The surface this binder covers is a largely hydrophobic patch of β-strands, rimmed by loops that offer exposed backbone and a few basic side chains. It belongs to an NGN domain-containing protein from Bacteroidales, and the binder is a 74-residue minibinder. Every structure and binding outcome here comes from computation, not experiment.

The target sequence: MAIDRQKTETVHWHAVFTASRAEKKVRDRLEELGVECFLPVQTVLRQWTYRKSRVVVPVIAGLVFVRVGRQEQVKVLQTKGVVAFLRLKGEAGAAVIPDKQMEDFRFLLDFSEEAVEMTNENIKAGDLVRVVKGSLRGMEGELIRHKGVTKVLVRIDMLGCAMVNIPASFVEKLNK

The starting binder: DPVKILEVFEQFARIYPGDYRRVADLLEGIFGVKFTVDQIRSMANAYFLAVSFAEERGLTEEYEDFKEKWMEAQ

Computed backbone of the complex, before any changes:
């Protein structure tokens, strides 16, 4: 039997820009086409004049993540509401986000009790830690101090860092 | 496509406020079009001026609805 052609083609996580306020619709359309995708959302408390309400908003406005190979990239671009793949200057092809970073990012969003903060700052590497207490127990990341507050951080290539406040007592260093 | 560039620009301008070099580099990577820092700054100033006006007048949702339809029509 001939070698399976999928052995020569690797799928990767990529970021896709959507039309304004179309993130959820694009996620739904891609799922309908059988494309593995992830729309990072979180629930925030929004102040109205007369009341507060809880709303689910994208963590990174206008972005949906897809896990596809090159052949599927055409199908993604042809999907209504998709604008472009994220691509870095000087690099061939759509930017690749490592699976580990996506797993860590999804874990942070799924289990954090506090709002996840995105930043584009150049954050110096912190100690590698494991969270041993609280809702993020089991997570690995970098322990940093940012603007006077202790935070656990995960990196997302090309997009910056996702971080959340954490008591230092909730973590253990992973190595020396 | 200028409209696609504008859509991505506005998202990056909100994500990386004031980081004009990063926005220029990201747009170049995606669209293959070079922008100077000054060009990005001018675009950002115009964009945030419009957004600030809409917010001050209580028109933010109307502005976003109009912009969305305008972009779709191009």
């Amino acid at each position: 039997m001939a070698i399976d052609r999928q052995k020569t083609e690797t799928v990767h996580w990529h970021a896709v820009f959507t039309a304004s306020r179309a993130e959820k619709k694009v996620r739904d359309r891609l799922e309908e086409l059988g494309v593995e995708c992830f729309l990072p959302v979180q629930t925030v408390l929004r102040q109205w004049t007369y009341r507060k309400s809880r709303v689910v908003v994208p963590v990174i406005a206008g972005l949906v993540f897809v896990r596809v190979g090159r052949q599927e990239q055409v199908k993604v671009l042809q999907t209504k509401g998709v604008v472009a793949f994220l691509r870095l200057k000087g690099e061939a092809g759509a930017a690749v986000i490592p699976d580990k970073q996506m797993e860590d990012f999804r874990f942070l969003l799924d289990f954090s009790e506090e709002a996840v903060e995105m930043t584009n700052e150049n954050i110096k590497a912190g100690d590698l830690v494991r969270v041993v207490k609280g809702s993020l127990r089991g997570m690995e990341g970098e322990l940093i101090r940012h603007k006077g507050v202790t935070k656990v951080l995960v990196r997302i290539d090309m997009l910056g860092c996702a971080m959340v406040n954490i008591p230092a007592s909730f973590v253990e260093k992973l190595n020396k | 496509d200028p409209v696609k560039i504008l859509e991505v620009f506005e998202q990056f301008a909100r994500i990386y406020p004031g980081d004009y070099r990063r926005v220029a580099d990201l747009l170049e990577g995606i669209f293959g079009v070079k922008f100077t820092v000054d060009q990005i700054r001018s675009m950002a100033n115009a964009y945030f001026l419009a957004v600030s006006f809409a917010e001050e007048r209580g028109l933010t949702e109307e502005y976003e609805d109009f912009k969305e339809k305008w972009m779709e029509a191009q």

The target's F17 sits in the middle of the patch. Binder helix 1 lies across it, helix 2 reaches from it toward target L86, R87 and K89, and helix 4 brings acidic side chains up to target R21.

The first mutant is Q11->V in helix 1, where the glutamine hydrogen-bonds to the backbone of target T18 and rests against G62. On a quick look at the prediction, the swap seems to help binding a great deal. The valine gives up the hydrogen bond, keeps G62 and adds target F17, while binder F12 picks up target L86. A short, β-branched side chain probably fits this spot better than a long, flexible one. This mutant becomes the working design.

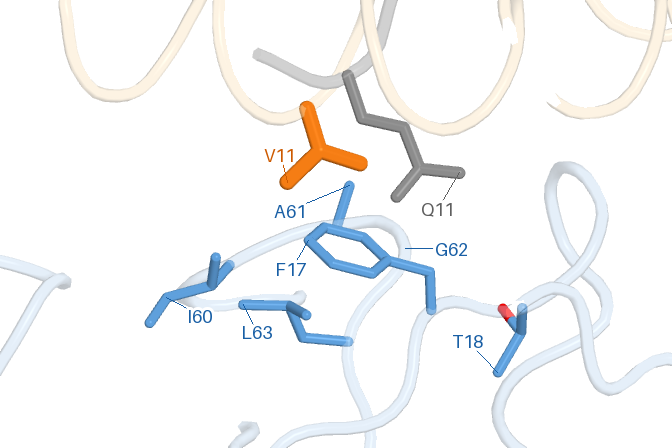
Q11->V, with the old side chain in gray, the new one in orange, and target F17, T18, I60, A61, G62 and L63 in blue. Each close-up shows one of several predicted models, with close polar atoms joined by dashes; the text follows the consensus of the predictions, so the two can differ.

A turn along the helix, I15->K replaces an isoleucine that only grazes target I60, N120 and L159. The swap is predicted to make a far looser binder than the working design. The mutant cannot be placed reliably on the target, so I can only infer that a charge is unwelcome beside I60 and L159. I15 stays.

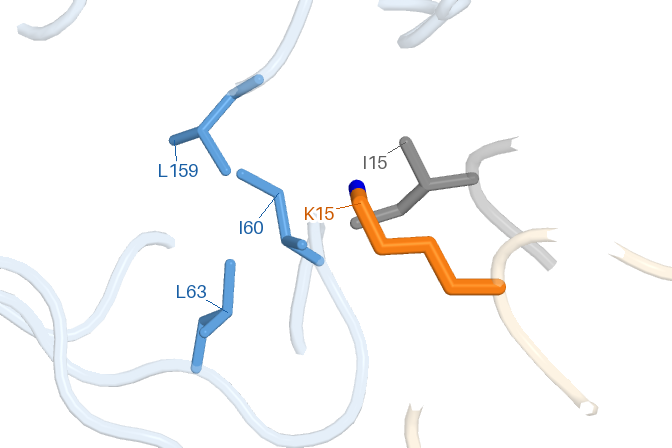
I15->K, shown with target I60, L63 and L159.

F12->Y adds a hydroxyl to a helix 1 ring that lies against target F17 and L86. With it, the binder is expected to grip the target much worse. The tyrosine keeps F17 but not L86, and binder E7 loses its hydrogen bond to the backbone of target S20. Presumably the hydroxyl brings too much length and polarity to a nonpolar spot. The swap is dropped.

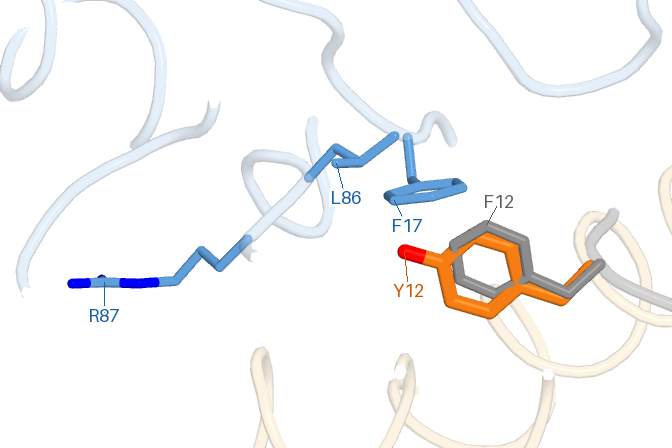
F12->Y, shown with target F17, L86 and R87.

In the loop after helix 1, P17->N changes a proline that just brushes target N120. Relative to the working design, the mutant is computed to be a roughly equivalent binder. The asparagine makes the same glancing contact, which suggests this side chain contributes little to the interface. The working design keeps its proline.

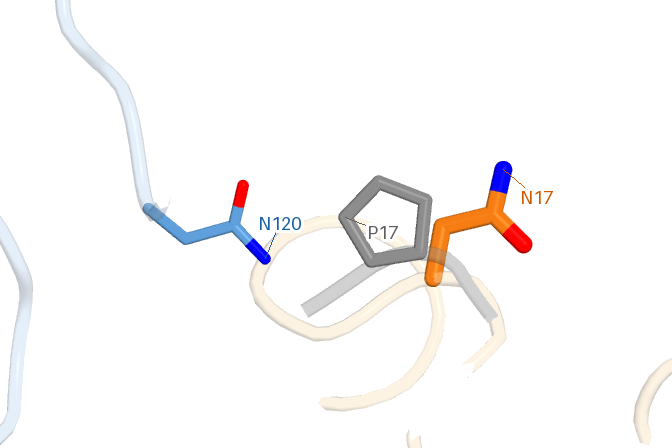
P17->N beside target N120.

G29->S puts a side chain on a helix 2 glycine that skims target R87, L88 and K89. Introducing it sharply lowers the predicted affinity. There is no trustworthy model of the complex to inspect, but the helix may pass so close to this target loop that even serine has no room. G29 is retained.

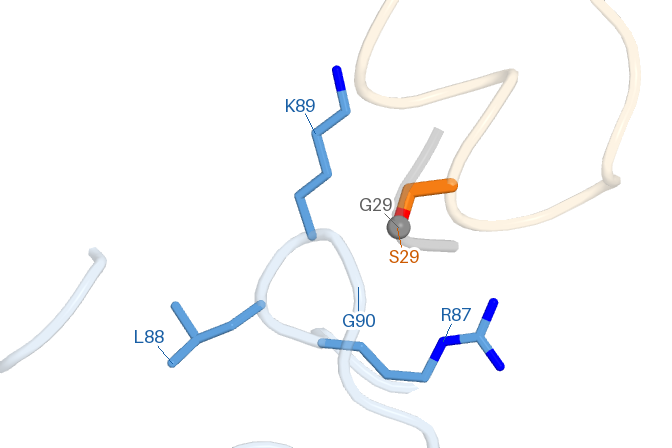
G29->S, shown with target R87, L88, K89 and G90.

Also in helix 2, F31->I replaces a ring that makes only light contact with target V83. At first pass, the calculation says this hurts binding badly. No dependable binding mode emerges, and so faint a contact does not explain so large a loss. Perhaps the ring supports the binder's own fold. F31 remains.

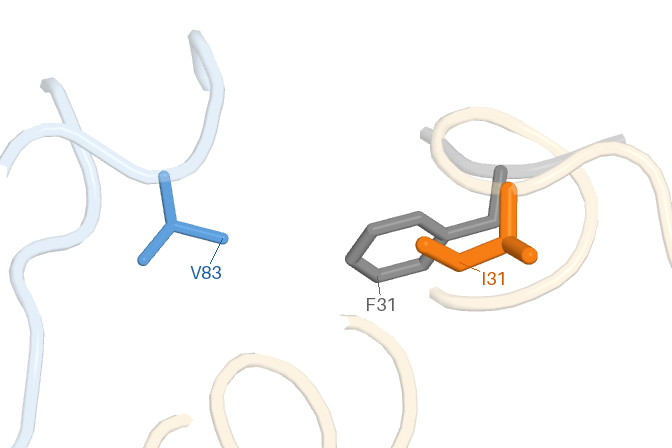
F31->I beside target V83.

Back in helix 1, E7->V removes a glutamate that leans on target A19 and hydrogen-bonds to the backbone of S20. By the prediction, this likely makes a tighter binder than the working design. The valine loses the hydrogen bond but touches target T18 and V83 as well as A19. Broader packing from a compact nonpolar group seems to outweigh the polar contact. V7 joins V11 in the working design.

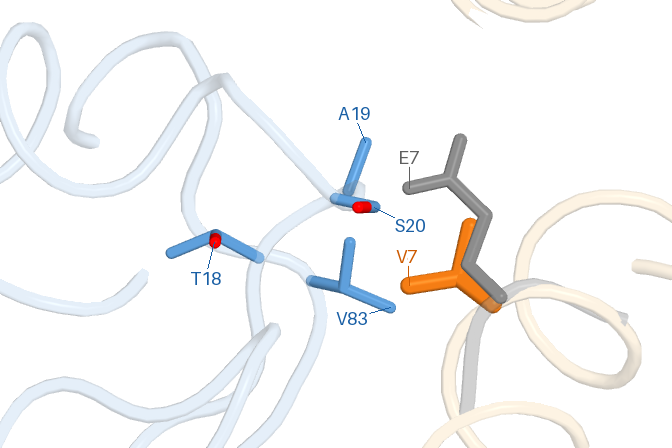
E7->V, shown with target T18, A19, S20 and V83.

V11->T exchanges a methyl for a hydroxyl on the valine, which now nestles against target F17, G62 and L63. With this swap, the modelled binder grips the target about as well as before. The threonine keeps F17 and trades the other packing for a hydrogen bond to the backbone of target A61, while binder E61 loses a salt bridge to target R21. Threonine has nearly valine's shape, and its hydroxyl is probably tolerated because it finds a partner. The working design stays with valine.

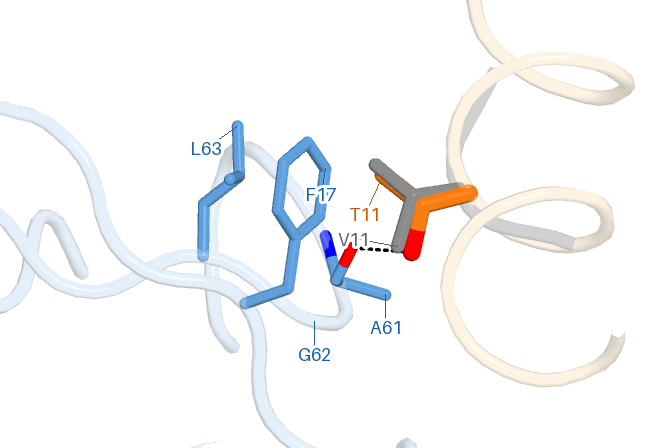
V11->T, shown with target F17, A61, G62 and L63.

V11->L lengthens that same side chain, in its seat on target F17, G62 and L63, and moves the branch outward. Relative to the working design, the result is predicted to be a much poorer binder. The leucine holds F17 and G62 but loses L63. Binder F12 also comes off target L86, I15 comes off I60, and Y16 loses its hydrogen bond to the backbone of M158. New contacts from binder F31 to target A84 and from binder E68 to target R21 evidently do not compensate. My reading is that the longer side chain nudges helix 1 out of position, and the swap is set aside.

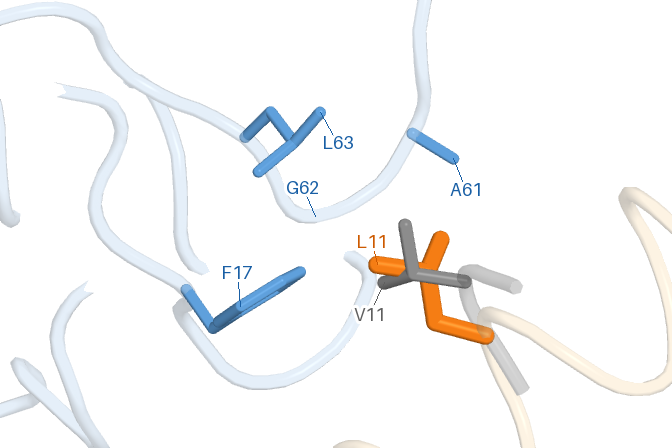
V11->L, shown with target F17, A61, G62 and L63.

In helix 2, I30->W replaces an isoleucine tucked against target F17, L86 and R87. Introducing the tryptophan greatly reduces the computed affinity. The mutant has no well-defined placement on the target, and the simplest inference is that an indole overfills a space that isoleucine already occupies well. I30 is kept.

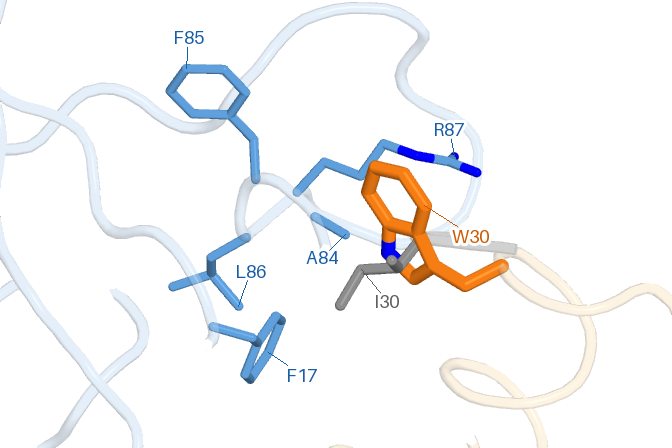
I30->W, shown with target F17, A84, F85, L86 and R87.

F12->L puts an aliphatic side chain in place of the helix 1 ring that contacts target F17 and L86. A quick read of the model suggests that this helps binding. The leucine touches F17 alone, binder E68 gains a salt bridge to target R21, and binder V7 slips off target V83. These contacts do not readily explain the gain. Both leucine and tyrosine lose L86, with opposite outcomes, so the likelier point is that a smaller, wholly nonpolar side chain settles more easily here. L12 is carried forward with V7 and V11.

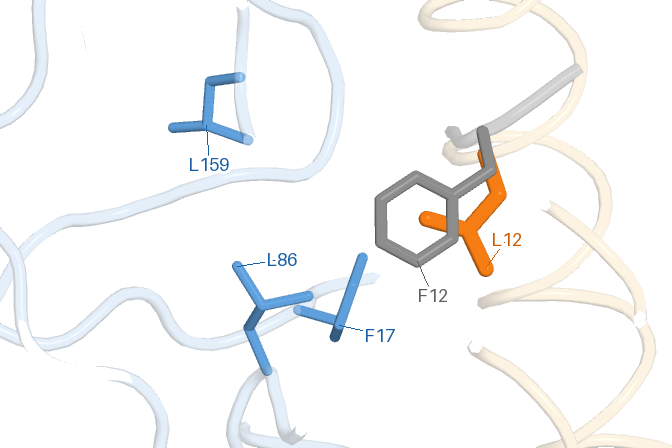
F12->L, shown with target F17, L86 and L159.

Over on helix 4, E64->N shortens and neutralizes a glutamate that lies against target R21. The binder is expected to be neither tighter nor looser than the working design. The asparagine still touches R21, and the charge is probably dispensable because neighbouring binder acids supply the salt bridges. E64 stays in place.

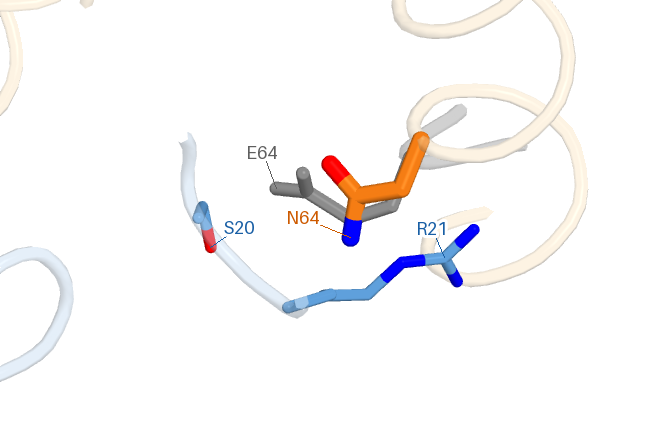
E64->N, shown with target S20 and R21.

Y16->S trims a tyrosine in the loop after helix 1 that rests on target N120 and hydrogen-bonds to the backbone of M158. With serine there, the binder is predicted to grip far worse. Its position on the target becomes uncertain, so no new contacts can be assigned, but serine is plausibly too small and polar to fill the space the ring leaves. The swap is not kept.

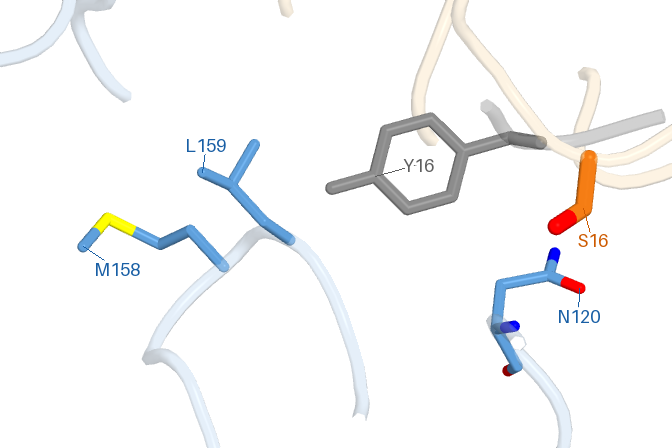
Y16->S, with the mutant laid onto the earlier design's pose beside target N120, M158 and L159.

Y16->L exchanges the same tyrosine, with its contacts to target N120 and the M158 backbone, for a branched aliphatic residue. Relative to the working design, this models as an essentially equivalent binder. The leucine makes no hydrogen bond and only just reaches N120, while binder P17 now sits more firmly against that residue. Taken with the serine result, this suggests that hydrophobic bulk matters more here than the hydrogen bond. The tyrosine is retained.

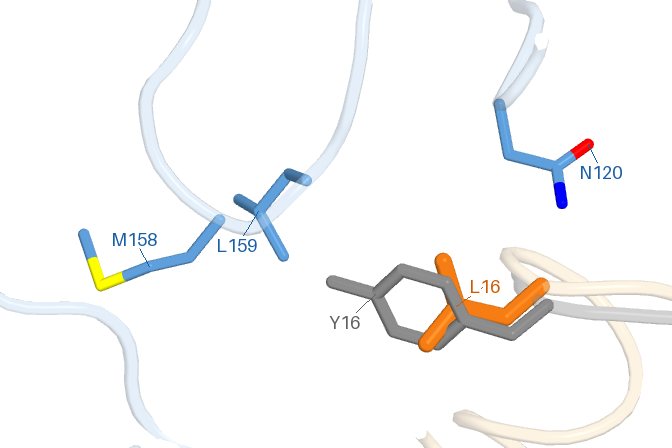
Y16->L, shown with target N120, M158 and L159.

V11->Y sets an aromatic ring where the helix 1 valine meets target F17, G62 and L63. Introducing it lowers the predicted affinity by a wide margin. The tyrosine spreads over target F17, I60, A61 and L63, and binder F31 gains target A84, but binder V7 loses A19 and I15 loses I60. As with leucine, the larger side chain appears to make its contacts at its neighbours' expense. V11 stands.

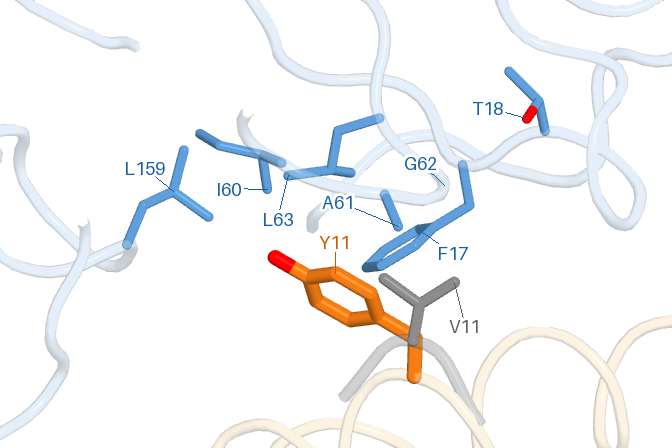
V11->Y, shown with target F17, T18, I60, A61, G62, L63 and L159.

The best design of the series carries E7->V, Q11->V and F12->L. It is predicted to bind far better than the starting binder, and its interface is modelled with confidence.

Its sequence: DPVKILVVFEVLARIYPGDYRRVADLLEGIFGVKFTVDQIRSMANAYFLAVSFAEERGLTEEYEDFKEKWMEAQ

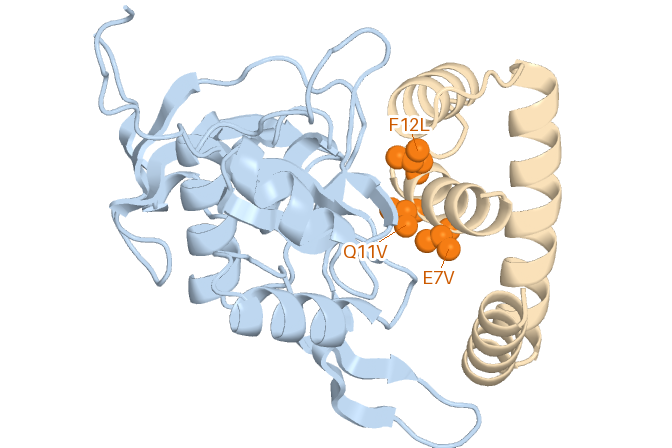
The whole final complex, with the target in pale blue, the binder in pale orange and the side chains that differ from the start as orange spheres.

What the predictions favor against this target is a closely fitted hydrophobic face around its F17, built from binder positions 8, 11, 12 and 30. Position 11 wants a small β-branched residue, valine or threonine, and does much worse with glutamine, leucine or tyrosine. Position 12 prefers leucine to phenylalanine, and either to tyrosine. Position 30 suits isoleucine far better than tryptophan, while the valine at 8 is never varied. Beside this core, valine at 7 does better than glutamate against target A19.

Around the rim, the models favor a nonpolar isoleucine at binder position 15, against target I60, and a sizeable side chain, tyrosine or leucine, at 16, near target N120. Binder G29 and F31 are worth keeping despite their faint contacts. Acidic residues face the target's basic ones, with binder D25 and E28 at K89 and E61, D65 and E68 at R21, though no swap tests their contribution. Binder positions 17 and 64 both tolerate asparagine. The things to avoid, on these predictions, are extra bulk in the core, a positive charge at 15, a small polar residue at 16, and even a modest side chain where helix 2 passes the target loop at binder position 29.